# Nanobody design against an unannotated Lentimonas protein

The target was an unannotated protein from an unclassified Lentimonas.

Target sequence: MNTLKALLLIATALFLGGCASTPKSIAGNYALLSLTGSDATIDEPIIMHVRDTSIAGSGPVNQWQAPIEDDEIGQMITTRRAGPPNMMQFESDLISALEGSEFELDGRGKLTFTKKRKVTAVFQYVDVEPETSASKE

Starting nanobody, numbered sequentially along the chain: EVQLVESGGGLVQPGGSLRLSCTASGMTYRFNLMGWYRQAPGNQRELAATILNNGILIYADSVKGRFTISRDKNTVYLQMNSLKPEDTAVYYCHLFIITRSNKNPSYWGQGTQVTVSS

Modelled complex:
């Protein structure tokens, strides 16, 4: 009694029947621009990969992901590696900034996350290398 | 292979200016970030400034208004004005390749010393 069509119909119905209540089309790749209130430092950029119904990324210590539910970021799930205290603190701040946040993408590719009407994080749309890319020259 | 060559560091008095440059050779990637990180003795390496492939600039709060990053093709520059003793650090050029995965190649220069002292 498996209903693959039921899952597709639910997703299709949500997409067709409630544009305001369905995930906005923010699929793409984004670089972190700022993280509100964080004093911690990191030593590499943070890239977030956004799909139709989820976000995912890595760094500074762990891989992390969350679903996108009703135009909000759901519960964050992470790997559990230990790292330097300042990087662990930054990661904790980043997870807190994203989990339960609302988001808005502007016309210039700036993706802004807010909680309780305050900006918690800002990302910028970026182009990425093709998956099969090798040396181009 | 990608190689990064930095230059422009040195000793300067407080209030002075320096201009760092870094050229990436062996560069075959179109979508990447170039920037500058710094490391003072006893501290972790931290962002100073970076420039996204769409021209957006990112600065650490500690350098906003004093440092200006710019880029021309595979060369990135950091203009450092109103230098303070707290800016004393080794400055590293950084190249970050943006991929579809969680594994993004990262390249570092050997570093150039900036010393701000009277």
């Amino acid at each position: 009694m498996n209903t693959l069509k039921a899952l597709l119909l639910i997703a299709t119905a949500l997409f067709l029947g409630g544009c305001a209540s369905t995930p906005k089309s923010i699929a793409g790749n984004y670089a972190l621009l700022s993280l509100t209130g964080s004093d911690a430092t990191i030593d590499e950029p943070i890239i977030m990969h956004v799909r139709d119904t989820s976000i995912a990324g890595s760094g500074p210590v762990n891989q992390w992901q969350a679903p996108i539910e009703d135009d909000e970021i759901g519960q964050m799930i992470t790997t559990r590696r230990a790292g330097p205290p300042n990087m662990m603190q930054f990661e904790s701040d980043l997870i807190s900034a994203l989990e339960g946040s609302e988001f808005e993408l502007d016309g210039r590719g700036k993706l802004t996350f807010t909680k309780k009407r305050k900006v918690t994080a800002v990302f910028q749309y970026v182009d990425v290398e093709p998956e099969t890319s090798a040396s181009k020259e | 292979e990608v190689q990064l060559v930095e230059s422009g560091g040195g000793l300067v008095q407080p209030g002075g200016s320096l201009r760092l440059s870094c050229t990436a050779s062996g560069m075959t990637y179109r979508f990447n970030l170039m920037g500058w990180y710094r490391q003072a003795p006893g501290n972790q390496r931290e962002l100073a400034a970076t420039i996204l492939n769409n021209g957006i600039l990112i600065y650490a709060d500690s350098v906003k208004g004093r440092f200006t990053i710019s880029r021309d093709k595979n060369t990135v520059y950091l203009q450092m004005n109103s230098l303070k003793p707290e800016d004393t650090a080794v400055y590293y050029c950084h190249l970050f390749i943006i991929t579809r995965s969680n594994k993004n190649p990262s390249y570092w220069g050997q570093g150039t010393q900036v010393t701000v002292s009277s």

Every structure and effect on binding described here was computed, and none was measured.

## 1. p.Asn53Ser and p.Asn104Thr

In the starting binder, Asn53 in CDR2 only grazed target Val126 and Asp127, and Asn104 in CDR3 grazed target Ile47. The predicted binding verdict on p.Asn53Ser with p.Asn104Thr was that it worsened, so the starting design stayed.

The variant could not be placed reliably on the target. The faint contacts of the two asparagines did not explain the loss.

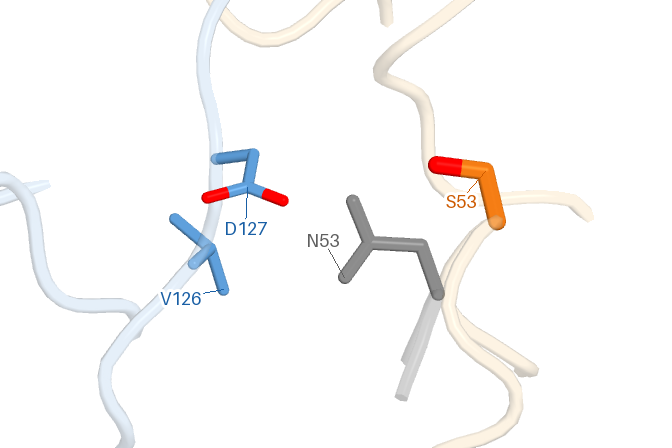
Binder change p.Asn53Ser beside target Val126 and Asp127, with the old side chain in gray, the new one in orange and target residues in blue. The close-ups each come from a single predicted structure, whose polar contacts are dashed; only those that persist from model to model count as bonds in the text.

## 2. p.Tyr29Arg, p.Phe96Trp, p.Arg100Tyr and p.Asn102Ser

Binder Tyr29 in CDR1 lay against target Glu129. In CDR3, Phe96 covered target Pro45 and Ile47, Arg100 met target Val128, and Asn102 hydrogen-bonded to target His49 while touching Gly57 and Ser58. On a quick computed pass, the four changes seemed to hurt binding, and they were dropped.

No dependable pose emerged. A larger ring at 96 may have fitted poorly, or the shorter Ser102 may have missed its hydrogen bond, but neither was tested alone.

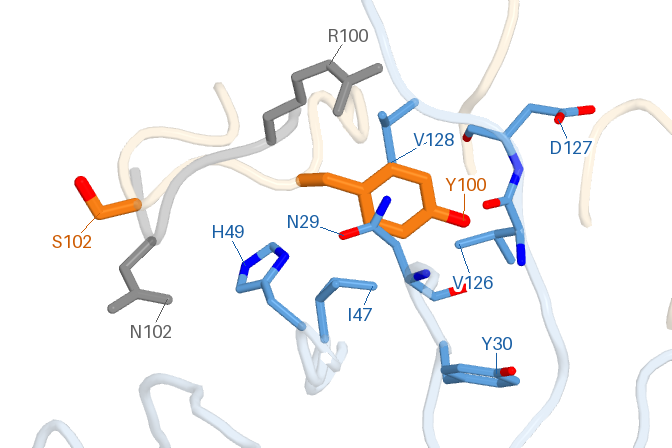
Binder changes p.Arg100Tyr and p.Asn102Ser, overlaid on the earlier pose near target residues including Ile47, His49 and Val128.

## 3. p.Thr99Ser and p.Ser106Asp

In the binder's CDR3, Thr99 brushed target His49, Val128 and Glu129, and Ser106 hydrogen-bonded to target Glu44. Together, p.Thr99Ser and p.Ser106Asp weakened predicted binding greatly and were not kept.

The new contacts were uncertain. Aspartate at 106 would have put a negative charge beside target Glu44, so repulsion was a plausible contributor.

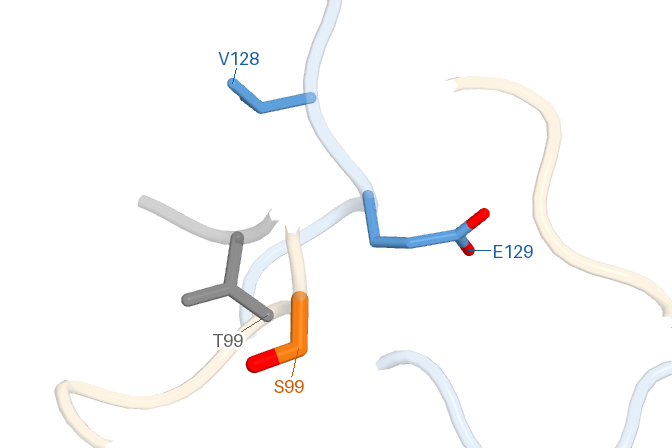
Binder change p.Thr99Ser, overlaid on the earlier pose with target Val128 and Glu129.

## 4. p.Arg30Gln and p.Ile58Trp

Binder Arg30 in CDR1 made a backbone hydrogen bond to target Glu129, and Ile58 in CDR2 rested on target Leu33. By the prediction, these changes probably left the binder holding the target far less tightly, and the starting design remained the best design so far.

The complex had no well-defined arrangement. Tryptophan may have been too bulky beside target Leu33, and losing arginine's charge near an acidic stretch could also have mattered.

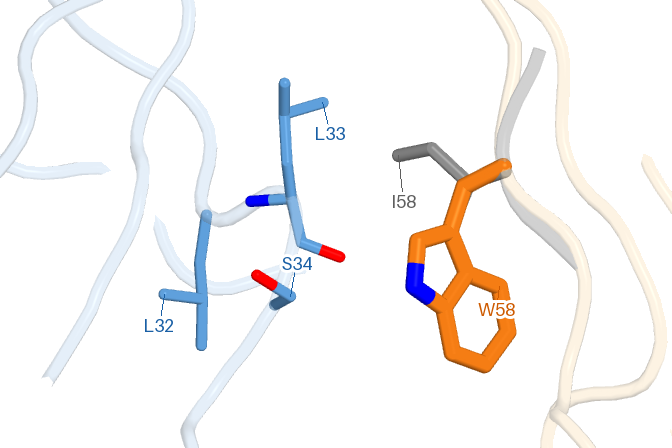
Binder change p.Ile58Trp, overlaid on the earlier pose with target Leu32, Leu33 and Ser34.

## 5. p.Ile98Leu and p.Ser101Glu

Binder Ile98 in CDR3 sat among target Ile47, Val126 and Val128 and shared a main-chain hydrogen bond with Glu129. Binder Ser101 had a backbone hydrogen bond to target His49. Incorporating p.Ile98Leu and p.Ser101Glu was predicted to boost affinity, and both were carried forward.

Both new residues kept their predecessors' contacts, while binder Asn102 lost its packing against target Ser58. The contacts did not account for the gain, though leucine's different branching may have suited the hydrophobic patch.

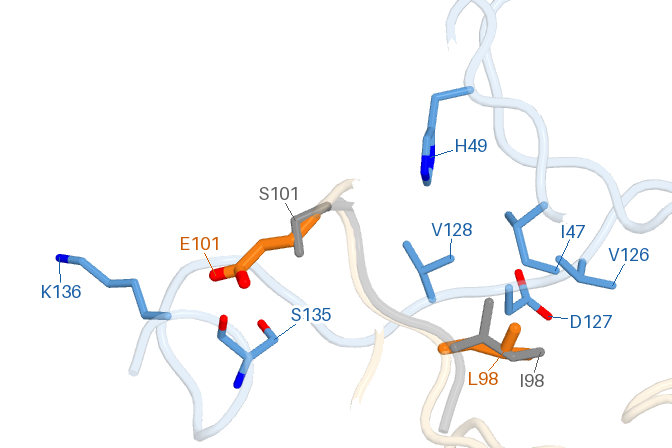
Binder changes p.Ile98Leu and p.Ser101Glu with target residues including Ile47, His49, Val126 and Val128.

## 6. p.Ile58Ser, p.Ile97Val, p.Leu98Ala and p.Ser106Asn

Binder Ile58 touched target Leu33, Ile97 skimmed target Glu129, Leu98 filled the patch of target Ile47, Val126 and Val128, and Ser106 bonded to target Glu44. This variant was predicted to lose much affinity relative to the best design so far and was discarded.

Its placement was unreliable. Serine at 58 and alanine at 98 removed nonpolar bulk from two hydrophobic contacts at once, which likely contributed.

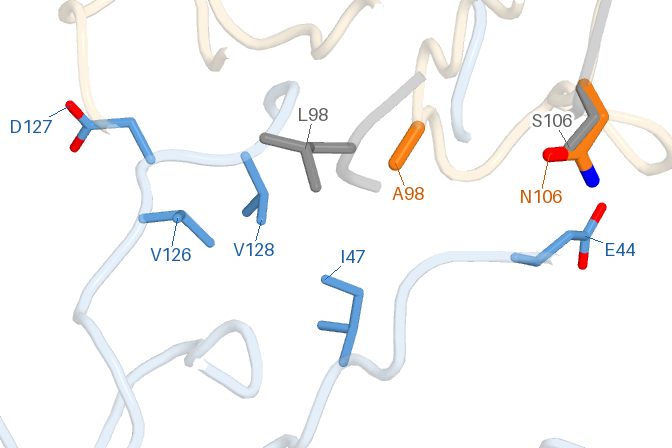
Binder changes p.Leu98Ala and p.Ser106Asn, overlaid on the earlier pose with target Glu44, Ile47 and Val126 to Val128.

## 7. p.Leu33Ile and p.Thr99Leu

The binder's own Leu33, in CDR1, leaned on target Pro45, while Thr99 made only glancing contact with target His49, Val128 and Glu129. The computed verdict on p.Leu33Ile with p.Thr99Leu was improved binding, and both joined the best design so far.

Ile33 still met target Pro45, and Leu99 now packed against target Glu129. Binder His94 shifted from target Pro45 to Glu44. Leucine's longer reach may have helped by covering the glutamate's nonpolar stem, although the two changes were not separated.

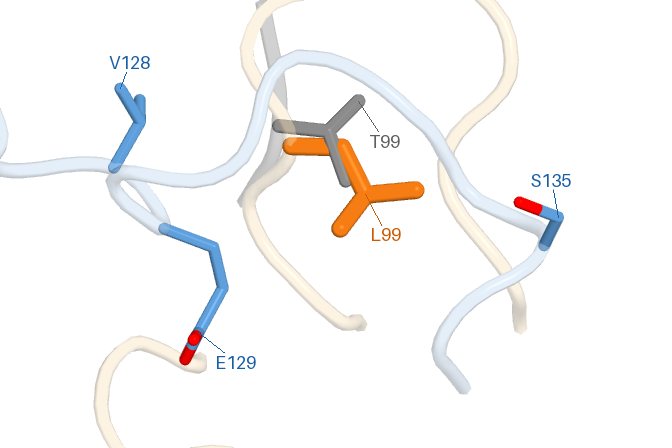
Binder change p.Thr99Leu with target Val128, Glu129 and Ser135.

## 8. p.Tyr29Arg and p.Phe96Val

Binder Tyr29 rested on target Glu129, and Phe96 spanned target Glu44, Pro45 and Ile47. At a first look, p.Tyr29Arg with p.Phe96Val seemed to hurt predicted binding badly, and neither was retained.

No trustworthy pose was found. Both changes removed aromatic rings, and valine was probably too short to replace phenylalanine. As in variant 2, any attraction between Arg29 and target Glu129 was apparently too little to compensate.

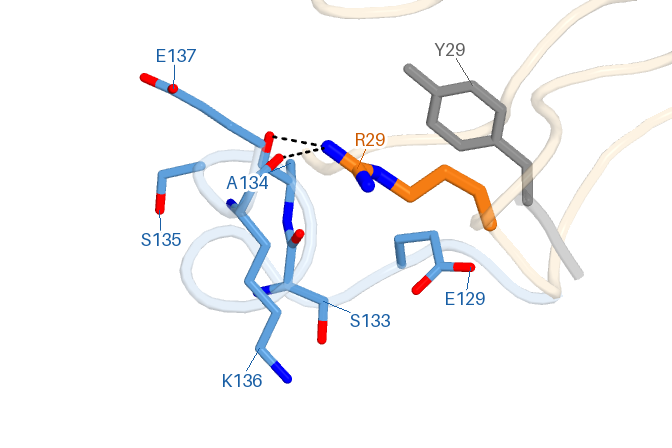
Binder change p.Tyr29Arg with target Glu129 and Ser133 to Glu137.

## 9. p.Tyr29Ser, p.Phe31Leu, p.Ile56Tyr and p.Asn102Tyr

Binder Tyr29 touched target Glu129, and Phe31 lay along target Asp127 to Glu129, with a backbone hydrogen bond to the last. Binder Ile56 met target Gln124, and Asn102 grazed target His49 and Ser58. The four changes sharply weakened modelled binding and were set aside.

The binding geometry was unresolved. Removing both CDR1 rings may have loosened the hold on the target loop, though the added tyrosines could also have interfered.

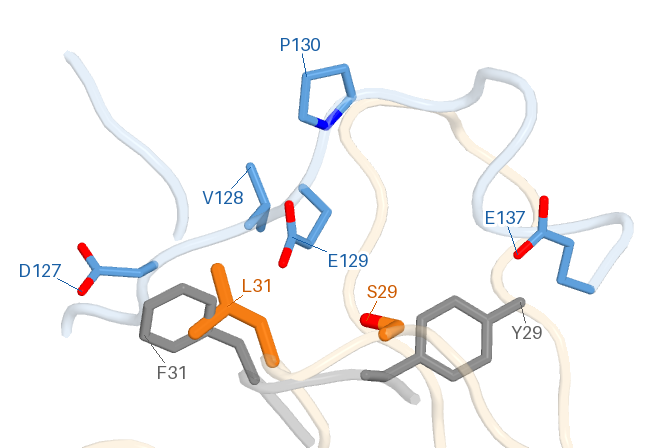
Binder changes p.Phe31Leu and p.Tyr29Ser with target Asp127 to Pro130 and Glu137.

## 10. p.Phe31Ser, p.Ile33Val, p.Leu98Ile and p.Leu99Pro

Binder Phe31, Leu98 and Leu99 all engaged the target stretch from Val126 to Glu129, and Ile33 contacted target Pro45. As modelled, these changes probably left the binder attached much less tightly, so the best design so far stood.

The new contacts could not be assigned. Serine removed a broad packing surface, and proline may have distorted the backbone next to the hydrogen bond at 98. Isoleucine at 98 was a weaker suspect, having made the same contacts as leucine earlier.

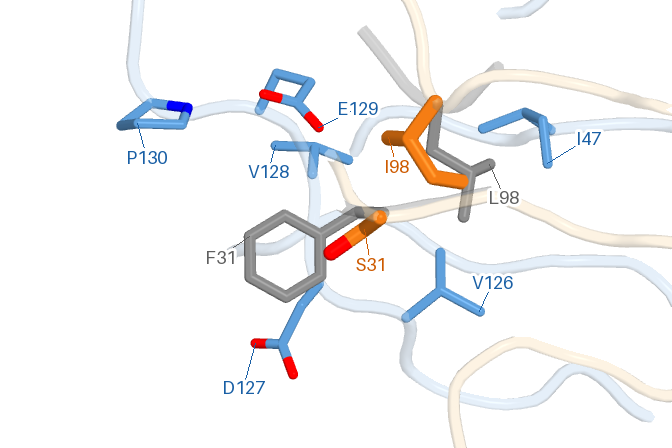
Binder changes p.Leu98Ile and p.Phe31Ser, overlaid on the earlier pose with target Ile47 and Val126 to Pro130.

## 11. p.Ile56Thr and p.Lys103Arg

Binder Ile56 in CDR2 packed against target Gln124, while Lys103 in CDR3 had no lasting target contact. Incorporating p.Ile56Thr and p.Lys103Arg was not expected to alter affinity appreciably, and the variant was not adopted.

Thr56 only brushed target Leu33 and Gln124, Arg103 found no steady partner, and binder Arg100 gained packing against target Glu131. The contact at 56 was perhaps dispensable, or its loss was offset.

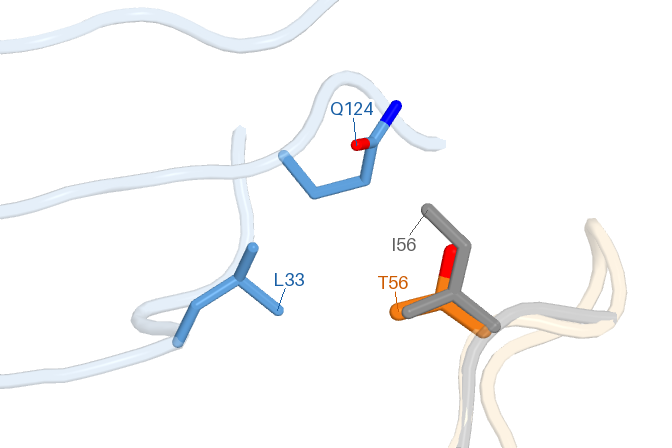
Binder change p.Ile56Thr with target Leu33 and Gln124.

## 12. p.Asn32Thr, p.Ile56Thr, p.Asn102Gly and p.Lys103Arg

Binder Asn32 and Lys103 had no consistent target partners, Ile56 met target Gln124, and Asn102 skimmed target His49 and Ser58. This variant was predicted to gain affinity, and all four changes were carried forward.

Thr56 lightly touched target Leu33 and Gln124, the other three made no stable contact, and binder Arg100 again reached target Glu131. Comparison with variant 11 pointed to p.Asn32Thr, p.Asn102Gly or both, possibly in concert with the other pair. Direct contacts offered no explanation, but a change in loop shape was conceivable.

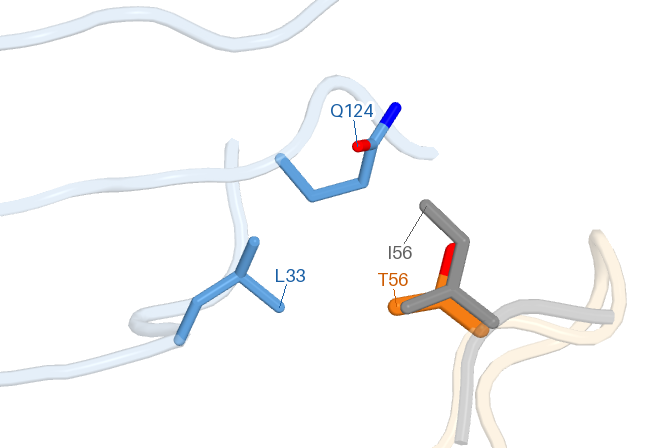
Binder change p.Ile56Thr beside target Leu33 and Gln124.

## 13. p.Thr28Gln and p.Ile58Phe

Binder Thr28 in CDR1 made no persistent contact, and Ile58 sat on target Leu33. For p.Thr28Gln with p.Ile58Phe, the predicted verdict was worsened binding, and both were dropped.

Gln28 grazed target Lys136, and Phe58 still met target Leu33. Elsewhere, binder Tyr37, Gln44 and Leu52 lost their packing against target Glu44, Pro84 and Ala31, respectively. The larger ring may have nudged the binder out of position, consistent with the tryptophan in variant 4.

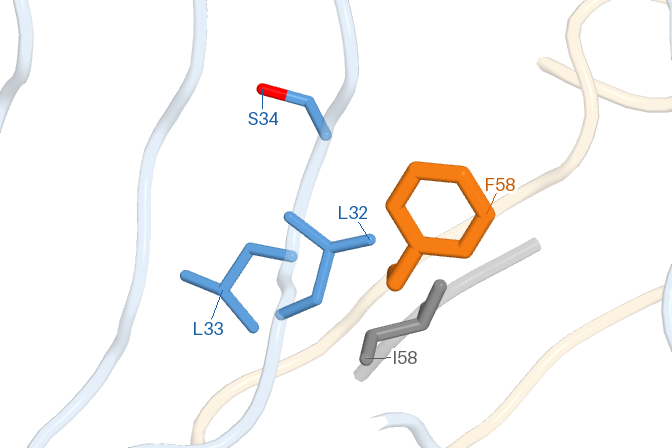
Binder change p.Ile58Phe with target Leu32, Leu33 and Ser34.

## 14. p.Tyr29Leu and p.Phe31Tyr

Binder Tyr29 lay against target Glu129, while Phe31 covered target Asp127 to Glu129 and made a backbone hydrogen bond to Glu129. A quick reading of the prediction suggested that p.Tyr29Leu with p.Phe31Tyr hurt binding, and neither was kept.

Leu29 had no steady contact. Tyr31 kept the packing and added target Pro130, but the backbone bonds from binder positions 30 and 31 to target Glu129 disappeared. The extra packing apparently did not repay that looser hold.

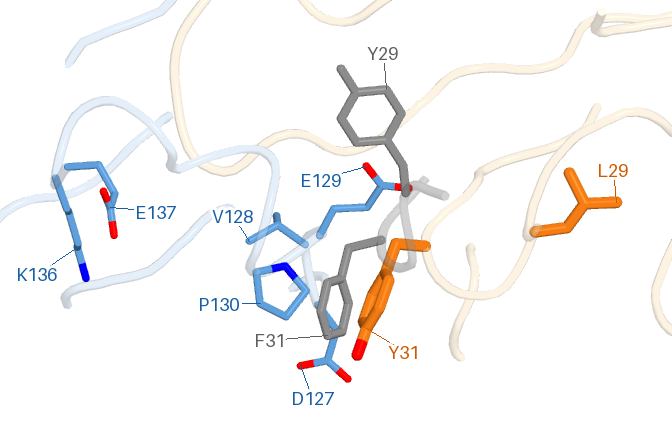
Binder changes p.Phe31Tyr and p.Tyr29Leu with target Asp127 to Pro130, Lys136 and Glu137.

## 15. p.Arg30Asn and p.Glu101Trp

Binder Arg30 had a backbone hydrogen bond to target Glu129. Binder Glu101 by now formed a salt bridge with target Arg51, while lying near the like-charged Glu131. The pair p.Arg30Asn and p.Glu101Trp weakened computed binding severely and was rejected.

Asn30 lost steady contact, and Trp101 only skimmed target His49, Arg51 and Glu131. Target Glu129 also lost its packing with binder Tyr29 and its hydrogen bond with Phe31, although Phe31 gained target Pro130. The missing salt bridge and the loosened CDR1 may both have contributed.

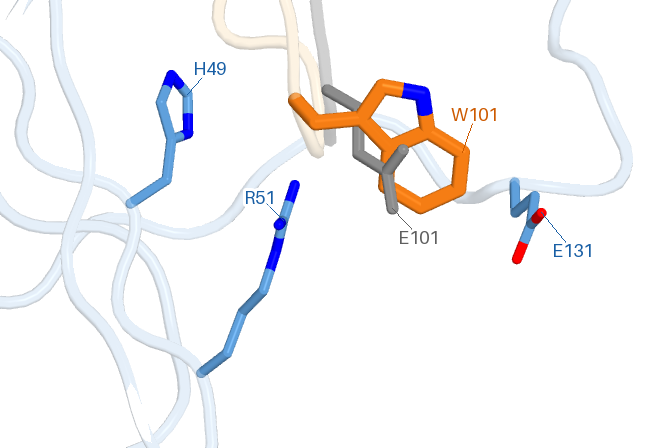
Binder change p.Glu101Trp with target His49, Arg51 and Glu131.

## 16. p.Leu52Val, p.Phe96Arg, p.Leu99Gly and p.Ser106Asp

Binder Leu52 touched target Ala31 and Gln124, Phe96 covered target Glu44, Pro45 and Ile47, Leu99 met target Glu129, and Ser106 grazed target Glu44. In the prediction, these changes probably left the binder bound far less tightly, and they were discarded.

No reliable pose emerged. Three hydrophobic side chains had been shrunk or given a charge, and an acid was again introduced near target Glu44, any of which could have contributed.

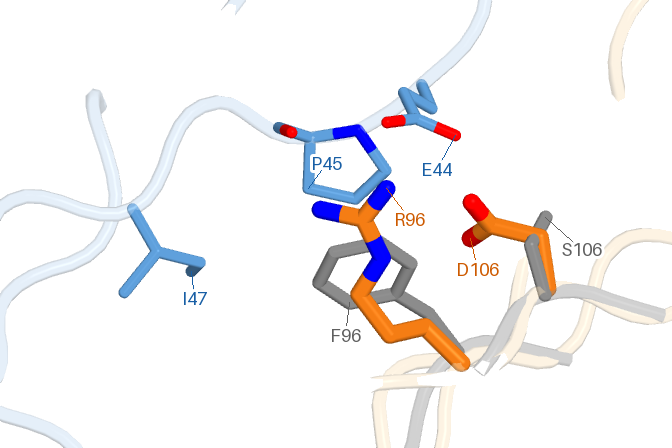
Binder changes p.Phe96Arg and p.Ser106Asp, overlaid on the earlier pose with target Glu44, Pro45 and Ile47.

## Final design

Variant 12 was the best overall, with a confidently modelled interface and far better predicted binding than the start. It carried p.Asn32Thr, p.Leu33Ile, p.Ile56Thr, p.Ile98Leu, p.Thr99Leu, p.Ser101Glu, p.Asn102Gly and p.Lys103Arg.

Final sequence: EVQLVESGGGLVQPGGSLRLSCTASGMTYRFTIMGWYRQAPGNQRELAATILNNGTLIYADSVKGRFTISRDKNTVYLQMNSLKPEDTAVYYCHLFILLREGRNPSYWGQGTQVTVSS

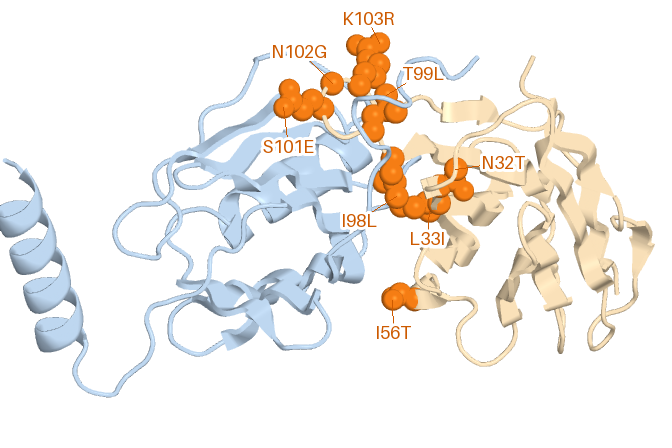
The whole final complex, with the target in pale blue, the binder in pale orange and side chains that differ from the start as orange spheres.

## What the predictions favored

The predictions favored holding the target's Val126 to Glu131 loop with both CDR1 and CDR3. Binder Tyr29 and Phe31 supplied aromatic packing, positions 30, 31 and 98 made backbone hydrogen bonds to target Glu129, and Leu99 rested against it. Leucine at binder position 98 suited the hydrophobic patch of target Ile47, Val126 and Val128. Complementary charges lay alongside, pairing binder Arg100 with target Glu131 and binder Glu101 with target Arg51.

Elsewhere they favored nonpolar side chains of fitting size: binder Phe96 and Ile33 over target Pro45, Leu52 against target Ala31 and Gln124, and Ile58 on target Leu33. Binder positions 56 and 102 accepted smaller residues.

They disfavored variants that removed the binder's rings at 29, 31 or 96, put a large aromatic at 58 or 101, cut 98 or 99 down to a very small residue, or placed aspartate at 106 near target Glu44. Every variant combined changes, so these preferences at individual positions remained inferences.